User: My target is the ATP synthase epsilon chain from Pelagibacter ubique: MSEEFKIEIVNPEKSFLSKEDVTEVVVPAFEGEMGILKDHISIISFLKPGIIKIFSKSGEDNYYVEDGIVEFKNNNLSVLTSSIFNIKDIDKDKISELLTQAEENSKNSDITDQNKYLVDQKIDVLKTLN

My starting design is a 90-residue minibinder: DDEEVLEIIRKLKRLVRKLIEEGGKKDERFLEKVIEILRELLEIVKKRASEDDDPDDFDEDLIDLIKEFITFVIKLIKKNEEEEEEEEEN

Predicted structure:
């Protein structure tokens, strides 16, 4: 029996990812990490800063995301994000740049409590990638 | 439910706003996906409103909000097309 479904990731700055042999995706949803397998109920959910983990028979692919919307429907997972990086391709200089920017944003006195939570989550995740 | 729909709309607006603030050309496929999600949300809210014995004004407000946001995103796509035409003429 097929355990596979499709994921598409759409990013306006780069070409998007399309992969059809996916067995599980774990997304960093606001409510907590959410695992999506074939025949999962239809959902639309929000991403917080974290790691999208894509599991297939060929292995595990991991992507850093900062924000986004995930939709699962008809065994198709769609991720809409403004900032995504393959962890294998992101270098230490880029991680340091993102971390510096996030720490500056965290100090902004005009930031809302919700936005400060998201920026602090971004900082925590980026530190794990260093 | 209707609170979840509203929050999805707000997050989509934030993503689109971030693209506007960055300037330059925006990926039309990203904006098209936003419209697809908004149309799905619109159908969900319309269905819920028609099935409810006592629909409230909030469902009508959500429908209007979704329609307004779709119109806004379509205008963004059109604006990008106009900017490309001006660049080609120069």
């Amino acid at each position: 029996m097929s355990e596979e479904f499709k994921i598409e990731i759409v990013n306006p700055e780069k070409s998007f990812l399309s992969k059809e042999d996916v067995t599980e995706v774990v997304v960093p949803a606001f409510e907590g990490e959410m695992g999506i397998l074939k025949d999962h109920i239809s959902i639309i959910s929000f991403l917080k800063p974290g790691i999208i983990k894509i599991f297939s028979k060929s292995g595990e692919d991991n992507y850093y995301v900062e924000d986004g919307i995930v939709e699962f429907k008809n065994n198709n997972l769609s991720v809409l994000t403004s900032s995504i990086f393959n962890i294998k391709d992101i270098d230490k200089d880029k991680i340091s740049e993102l971390l510096t920017q996030a720490e500056e944003n965290s100090k902004n006195s005009d930031i809302t409590d919700q936005n400060k939570y998201l920026v602090d989550q971004k900082i925590d995740v980026l530190k794990t990638l260093n | 439910d209707d609170e979840e729909v509203l929050e999805i709309i707000r997050k989509l607006k934030r993503l689109v706003r971030k693209l506007i603030e960055e300037g330059g050309k925006k990926d039309e496929r990203f904006l098209e996906k936003v419209i697809e999600i908004l149309r799905e949300l619109l159908e969900i809210v319309k269905k819920r409103a028609s099935e409810d014995d006592d629909p409230d004004d909030f469902d009508e407000d959500l429908i209007d909000l979704i329609k307004e946001f779709i119109t806004f995103v379509i205008k963004l796509i059109k604006k990008n097309e106009e900017e490309e035409e001006e660049e080609e003429e120069n």

How does it sit on the target?

Expert: It has no reliably predicted placement. All structures and changes in binding discussed here are computed, not measured.

User: True or false: the binder's Arg14Asn+Phe30Leu variant would outperform the starting design.

Expert: False, it is predicted to underperform. Helix 1 loses a positive charge and helix 2 an aromatic ring, but neither design docks convincingly, so contacts cannot explain the result. The starting design remains the parent sequence, the best so far, on which each trial builds.

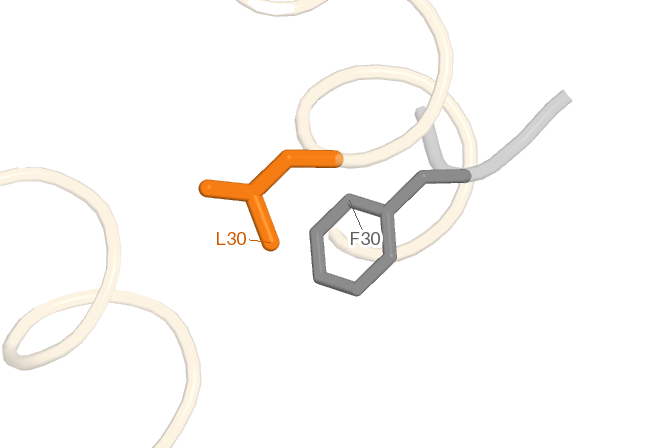
Phe30Leu in overlaid binders, with the old side chain gray and the new one orange; target residues, blue in close-ups, are too distant to appear here. Only one of the repeated predictions is pictured each time, with dashes for its possible hydrogen bonds; some don't hold up in repeat predictions, and the text doesn't count them.

User: Does Ile8Phe+Glu22Leu reduce affinity for the target?

Expert: Yes, it reduces predicted affinity. Helix 1 gains hydrophobic bulk, yet the placement stays uncertain and offers no explanation.

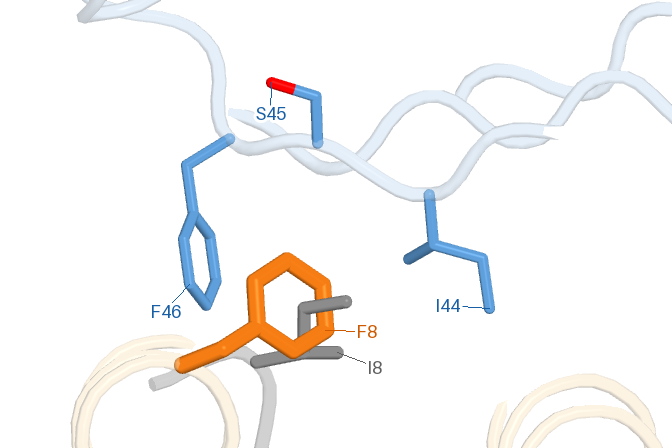
Ile8Phe in overlaid binders, near target Ile44, Ser45 and Phe46.

User: Does Leu12Ala make this a weaker binder?

Expert: Yes, weaker in the prediction. It trims a hydrophobic side chain in helix 1, again with no dependable interface to interpret.

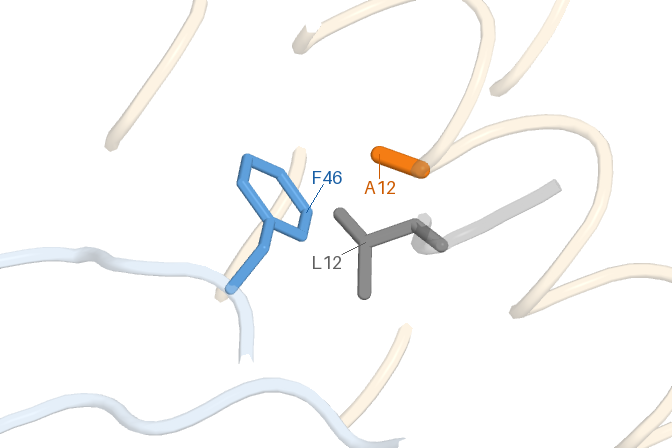
Leu12Ala in overlaid binders, near target Phe46.

User: Suppose Lys11Tyr is introduced. What happens to binding?

Expert: It is predicted to improve greatly. The binder now settles into a defined position, with Tyr11 in helix 1 against target Phe46, Asp67, Gly68 and Ile69, hydrogen bonding to Asp67 and the Gly68 backbone. Tyrosine probably suits this mixed patch by offering a ring to its hydrophobic part and a hydroxyl to its polar edge. This becomes the parent sequence.

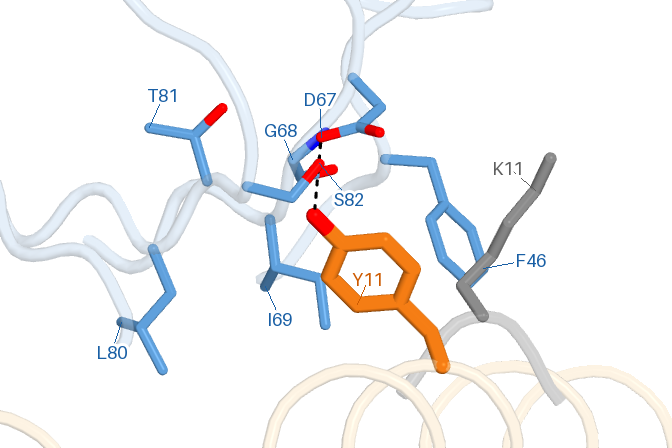
Lys11Tyr beside target Phe46, Asp67, Gly68 and Ile69.

User: Characterise the binding outcome of Leu12Phe.

Expert: Impaired binding is predicted. Leucine touches target Ile69, while phenylalanine also reaches Leu80. Despite that extra contact, the rigid ring may fit poorly here, and leucine stays.

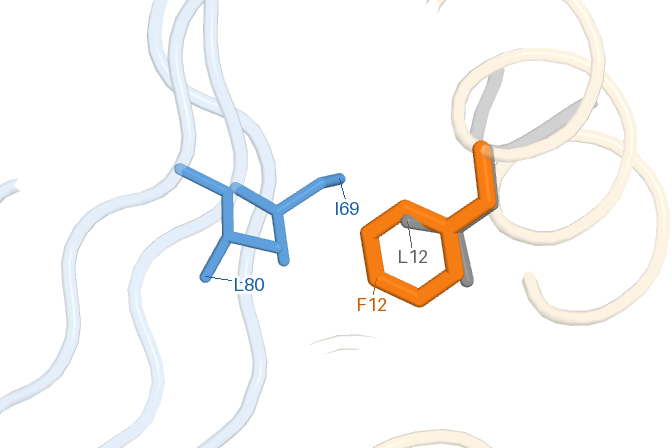
Leu12Phe beside target Ile69 and Leu80.

User: Is Lys18Arg neutral as far as binding goes?

Expert: Yes, about neutral as modelled. This helix 1 lysine grazes target Ser82, and arginine hydrogen bonds to that residue's backbone. The bond brings no clear benefit, so the substitution is dropped.

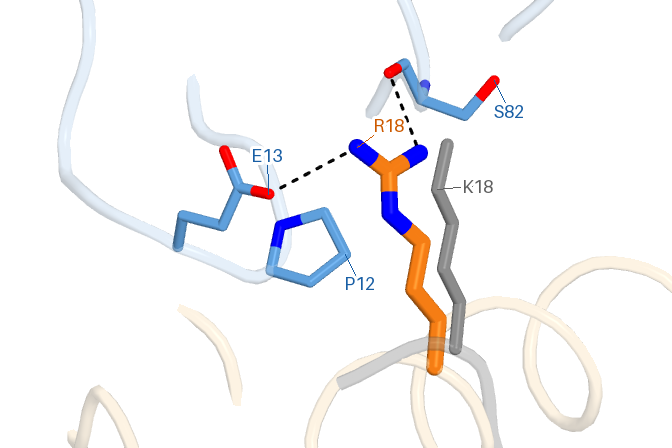
Lys18Arg near target Pro12, Glu13 and Ser82.

User: True or false: Phe30Ala+Ile37Leu would outperform the parent sequence.

Expert: False, it is predicted to do far worse. In helix 2, Phe30 rests against target Val10, Asn11 and Pro12, and Ile37 against target Leu80. The variant no longer docks reliably. Losing the ring plausibly leaves a gap, though this trial cannot separate the two substitutions.

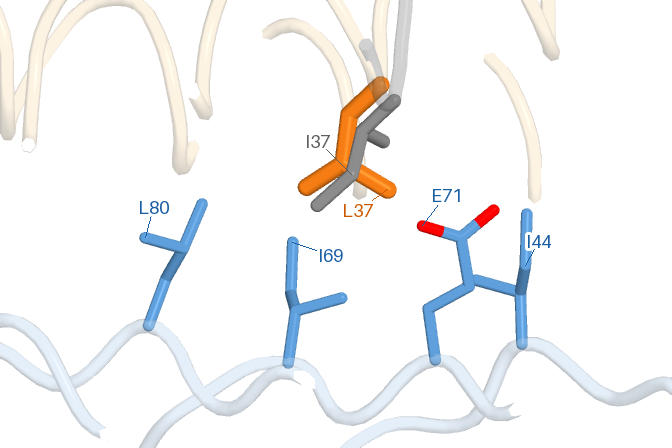
Ile37Leu near target Ile44, Ile69, Glu71 and Leu80.

User: Does Arg14Ala reduce affinity?

Expert: No, computed affinity stays about the same. Neither side chain makes a lasting target contact, which may explain the tolerance. Binder Asp27 gains a hydrogen bond to target Ser15, but the parent sequence stands.

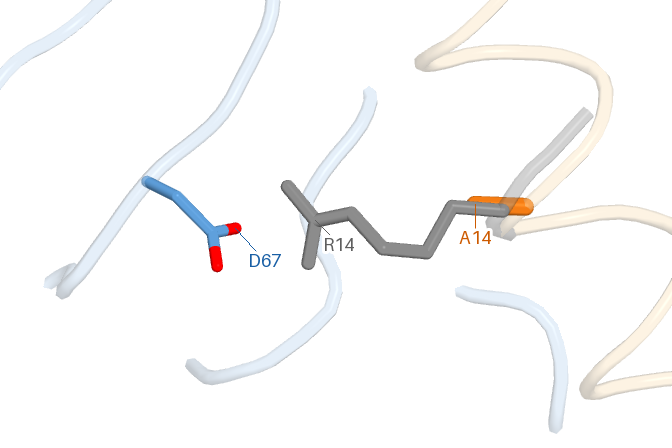
Arg14Ala near target Asp67.

User: Does Lys26Pro+Lys33Val make the binder weaker?

Expert: No, it is predicted to be stronger, and both are kept. Lys33 in helix 2 touches target Val10 and Leu80, forms a salt bridge with Glu8 and hydrogen bonds to Ser78; valine keeps only the Val10 contact. In the binder's loop, Lys26 has no consistent partner, whereas proline brushes target Pro12.

Binder Asp27 also gains a backbone hydrogen bond with target Pro12, while binder Arg29 and Phe30 meet target Glu8 and Leu80, respectively. A stiffer loop and a shorter side chain may together seat the binder better.

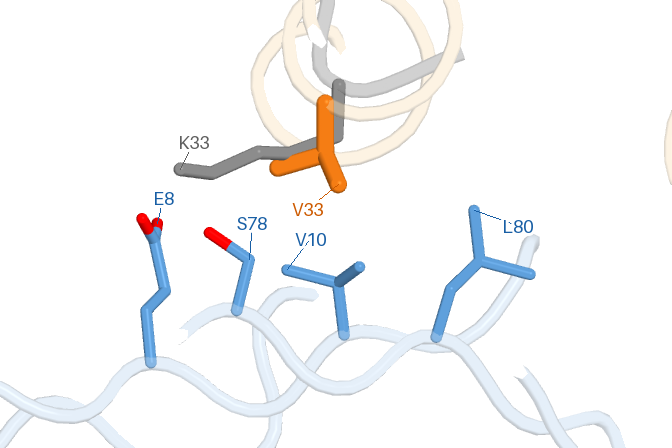
Lys33Val beside target Glu8, Val10, Ser78 and Leu80.

User: Suppose Arg10Glu+Asp27Leu+Phe30Tyr is introduced. What happens?

Expert: Binding is expected to weaken sharply. Binder position 10 stays out of contact. Leu27 keeps the loop's backbone bond but loses aspartate's hydrogen bond to the target Ser15 backbone. Tyr30 retains phenylalanine's partners, perhaps at the cost of burying a hydroxyl. Binder Tyr11 also loses its hold on target Asp67. No single substitution can be blamed, and none is kept.

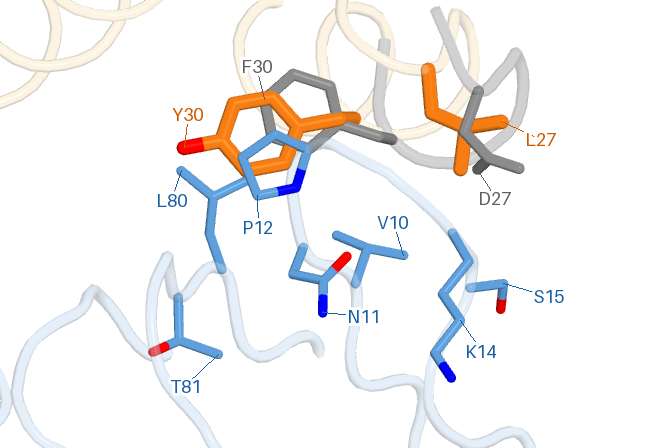
Phe30Tyr and Asp27Leu near target Val10, Pro12, Lys14 and Ser15.

User: Characterise the outcome of Phe30Glu+Glu36Ala+Glu43Ala.

Expert: Severely impaired binding is predicted, with no dependable placement. In helix 2, Glu36Ala removes a like charge near target Glu71, but Glu43Ala removes a salt bridge to target Lys73, and Phe30Glu puts a charge where a ring meets largely hydrophobic surface. Those costs probably outweigh any relief.

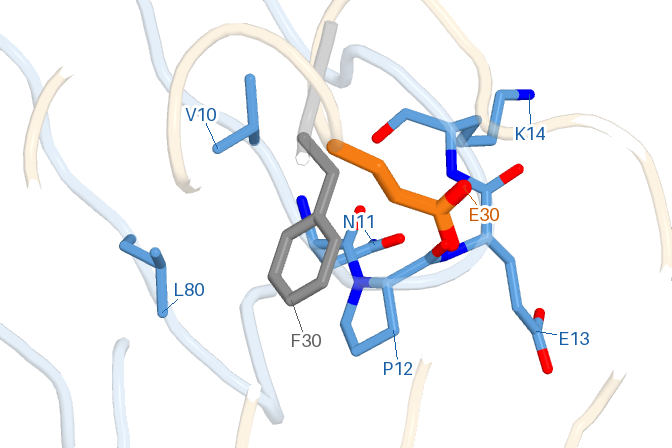
Phe30Glu overlaid on the parent's pose, near target Val10, Pro12 and Leu80.

User: Is Leu19Ala a neutral change?

Expert: No, it is computed to be beneficial and joins the parent sequence. Both side chains touch target Pro12 from helix 1. Binder Arg29 gains contact with target Ser15 and binder Ile37 with target Ile69, which binder Leu12 no longer touches. The smaller residue may let the helices settle differently.

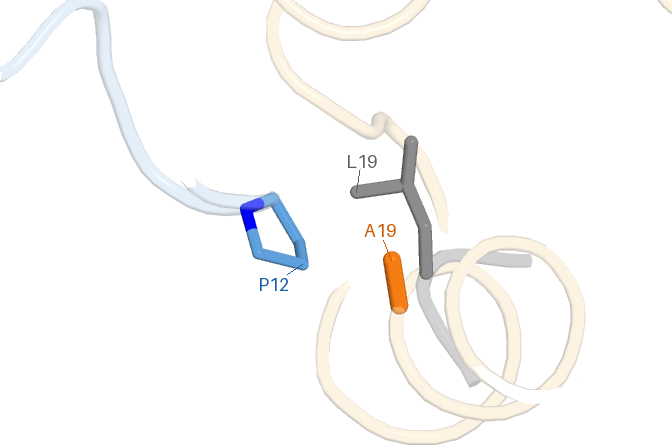
Leu19Ala beside target Pro12.

User: True or false: Glu22Val+Arg29Phe would outperform the parent sequence.

Expert: False, it is predicted to underperform. Val22 in helix 1 replaces a like-charge encounter with target Glu13 by simple packing. Phe29 in helix 2 adds contact with target Val10 but gives up the salt bridge to Glu8, and binder Asp27 loses its backbone bond to target Pro12. The polar losses may dominate.

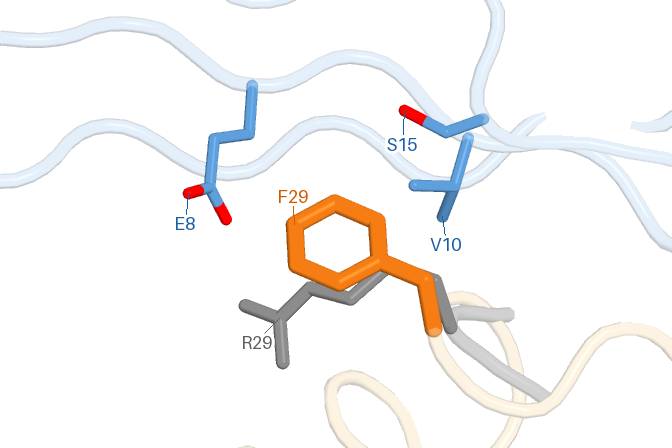
Arg29Phe beside target Glu8, Val10 and Ser15.

User: Does Ile8Gln+Leu12Met+Glu36Lys reduce affinity?

Expert: No, it raises predicted affinity, and all three carry forward. Gln8 keeps isoleucine's contacts with target Phe46 and Ile69. Met12 spans target Ile69 and Leu80, where leucine reaches only Leu80, and may adapt more easily than phenylalanine. Glu36 just skims target Glu71 and Ser78, whereas lysine forms a salt bridge with the first and a hydrogen bond with the second. Matching charges plausibly helps, but the gain belongs to the group.

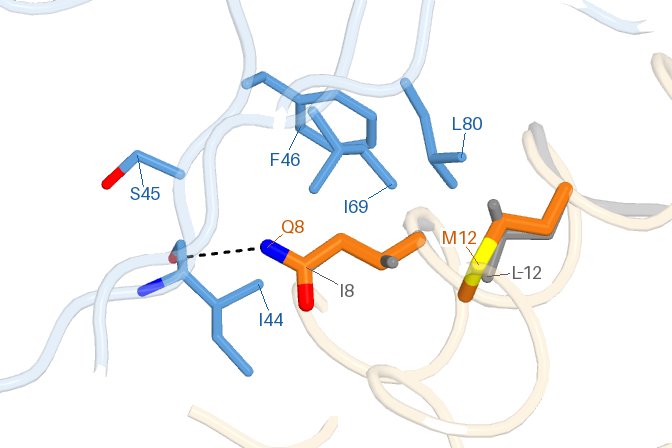
Ile8Gln and Leu12Met near target Phe46, Ile69 and Leu80.

User: Does Arg29Ser make this a weaker binder?

Expert: Yes, weaker as modelled. Arginine lies against target Glu8 and Ser15 and pairs with Glu8's charge, while serine hardly reaches them. As the only substitution in this trial, it suggests that arginine's length and charge matter.

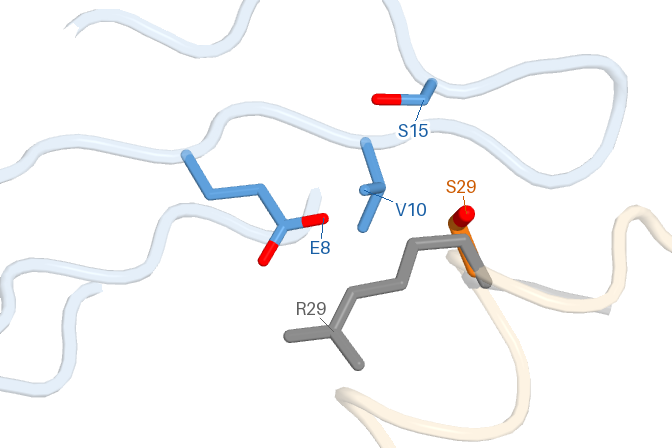
Arg29Ser beside target Glu8, Val10 and Ser15.

User: Suppose Tyr11Trp+Phe30Trp+Leu41Phe is introduced. What happens?

Expert: Predicted binding weakens greatly, and the binder shifts. Trp11 touches only target Asp67, losing tyrosine's hydrogen bonds and hydrophobic partners. Trp30 keeps phenylalanine's contacts, while Phe41 in helix 2 extends from target Ile44 to Phe46 and Ile69. The combined bulk may crowd the interface.

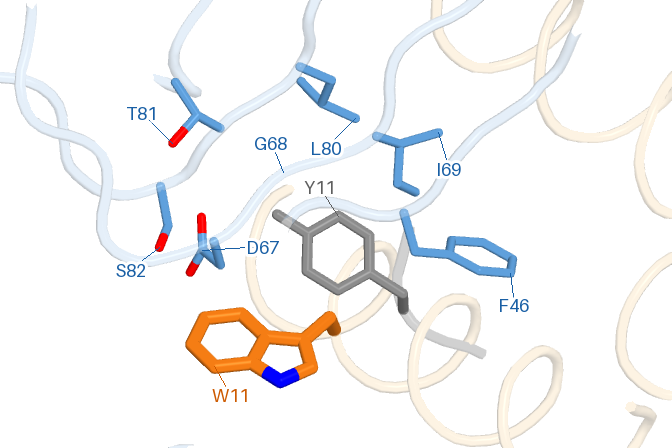
Tyr11Trp near target Phe46, Asp67, Gly68 and Ile69.

User: Characterise the outcome of Glu7Asp+Met12Asn.

Expert: Greatly impaired binding is predicted, and the placement becomes uncertain. In the parent sequence, Glu7 in helix 1 leans on target Phe46, and Met12 covers target Ile69 and Leu80. Aspartate may be too short, and asparagine too polar for that hydrophobic patch.

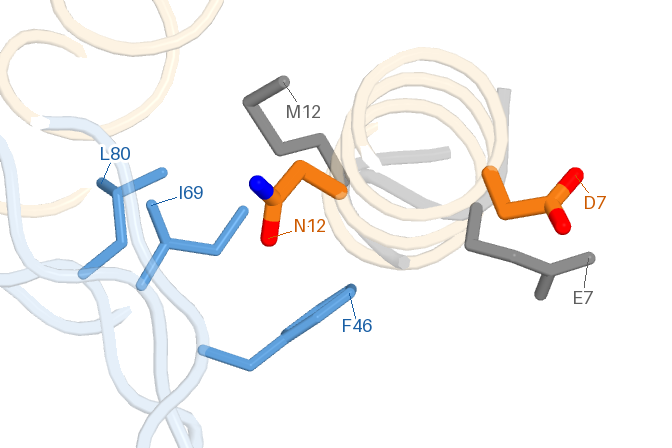
Met12Asn and Glu7Asp overlaid on the parent's pose, near target Phe46, Ile69 and Leu80.

User: Which design is best overall?

Expert: The one carrying Ile8Gln+Lys11Tyr+Leu12Met+Leu19Ala+Lys26Pro+Lys33Val+Glu36Lys has a confidently modelled interface and is predicted to bind far better than the start. Its sequence is: DDEEVLEQIRYMKRLVRKAIEEGGKPDERFLEVVIKILRELLEIVKKRASEDDDPDDFDEDLIDLIKEFITFVIKLIKKNEEEEEEEEEN

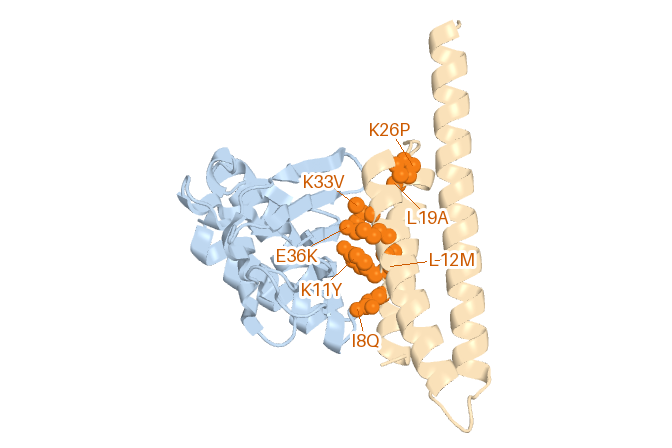
The final complex, with the target pale blue, the binder pale orange and side chains that differ from the start as orange spheres.

User: What does this target want from a binder?

Expert: The predictions favor two helices covering the target's hydrophobic strands, with matched polar groups around them. The clearest preference is binder Tyr11, lying against target Phe46 and Ile69 while hydrogen bonding to Asp67 and Gly68. Single substitutions also support a small residue at binder position 19 and a long, positive one at 29, facing target Glu8.

Combined substitutions support a flexible hydrophobic residue at binder position 12, Pro26 and Asp27 in the loop, a compact Val33, and Lys36 opposite target Glu71. Binder Phe30 covers target Val10 through Pro12, while binder Val34, Ile37 and Leu41 extend the hydrophobic cover across target Leu80 and Ile44.

The predictions disfavor phenylalanine or alanine at binder position 12 and removing the charge at 29. Every variant replacing Phe30 also fares worse, as do those with Trp11 or Asn12, though always alongside other substitutions.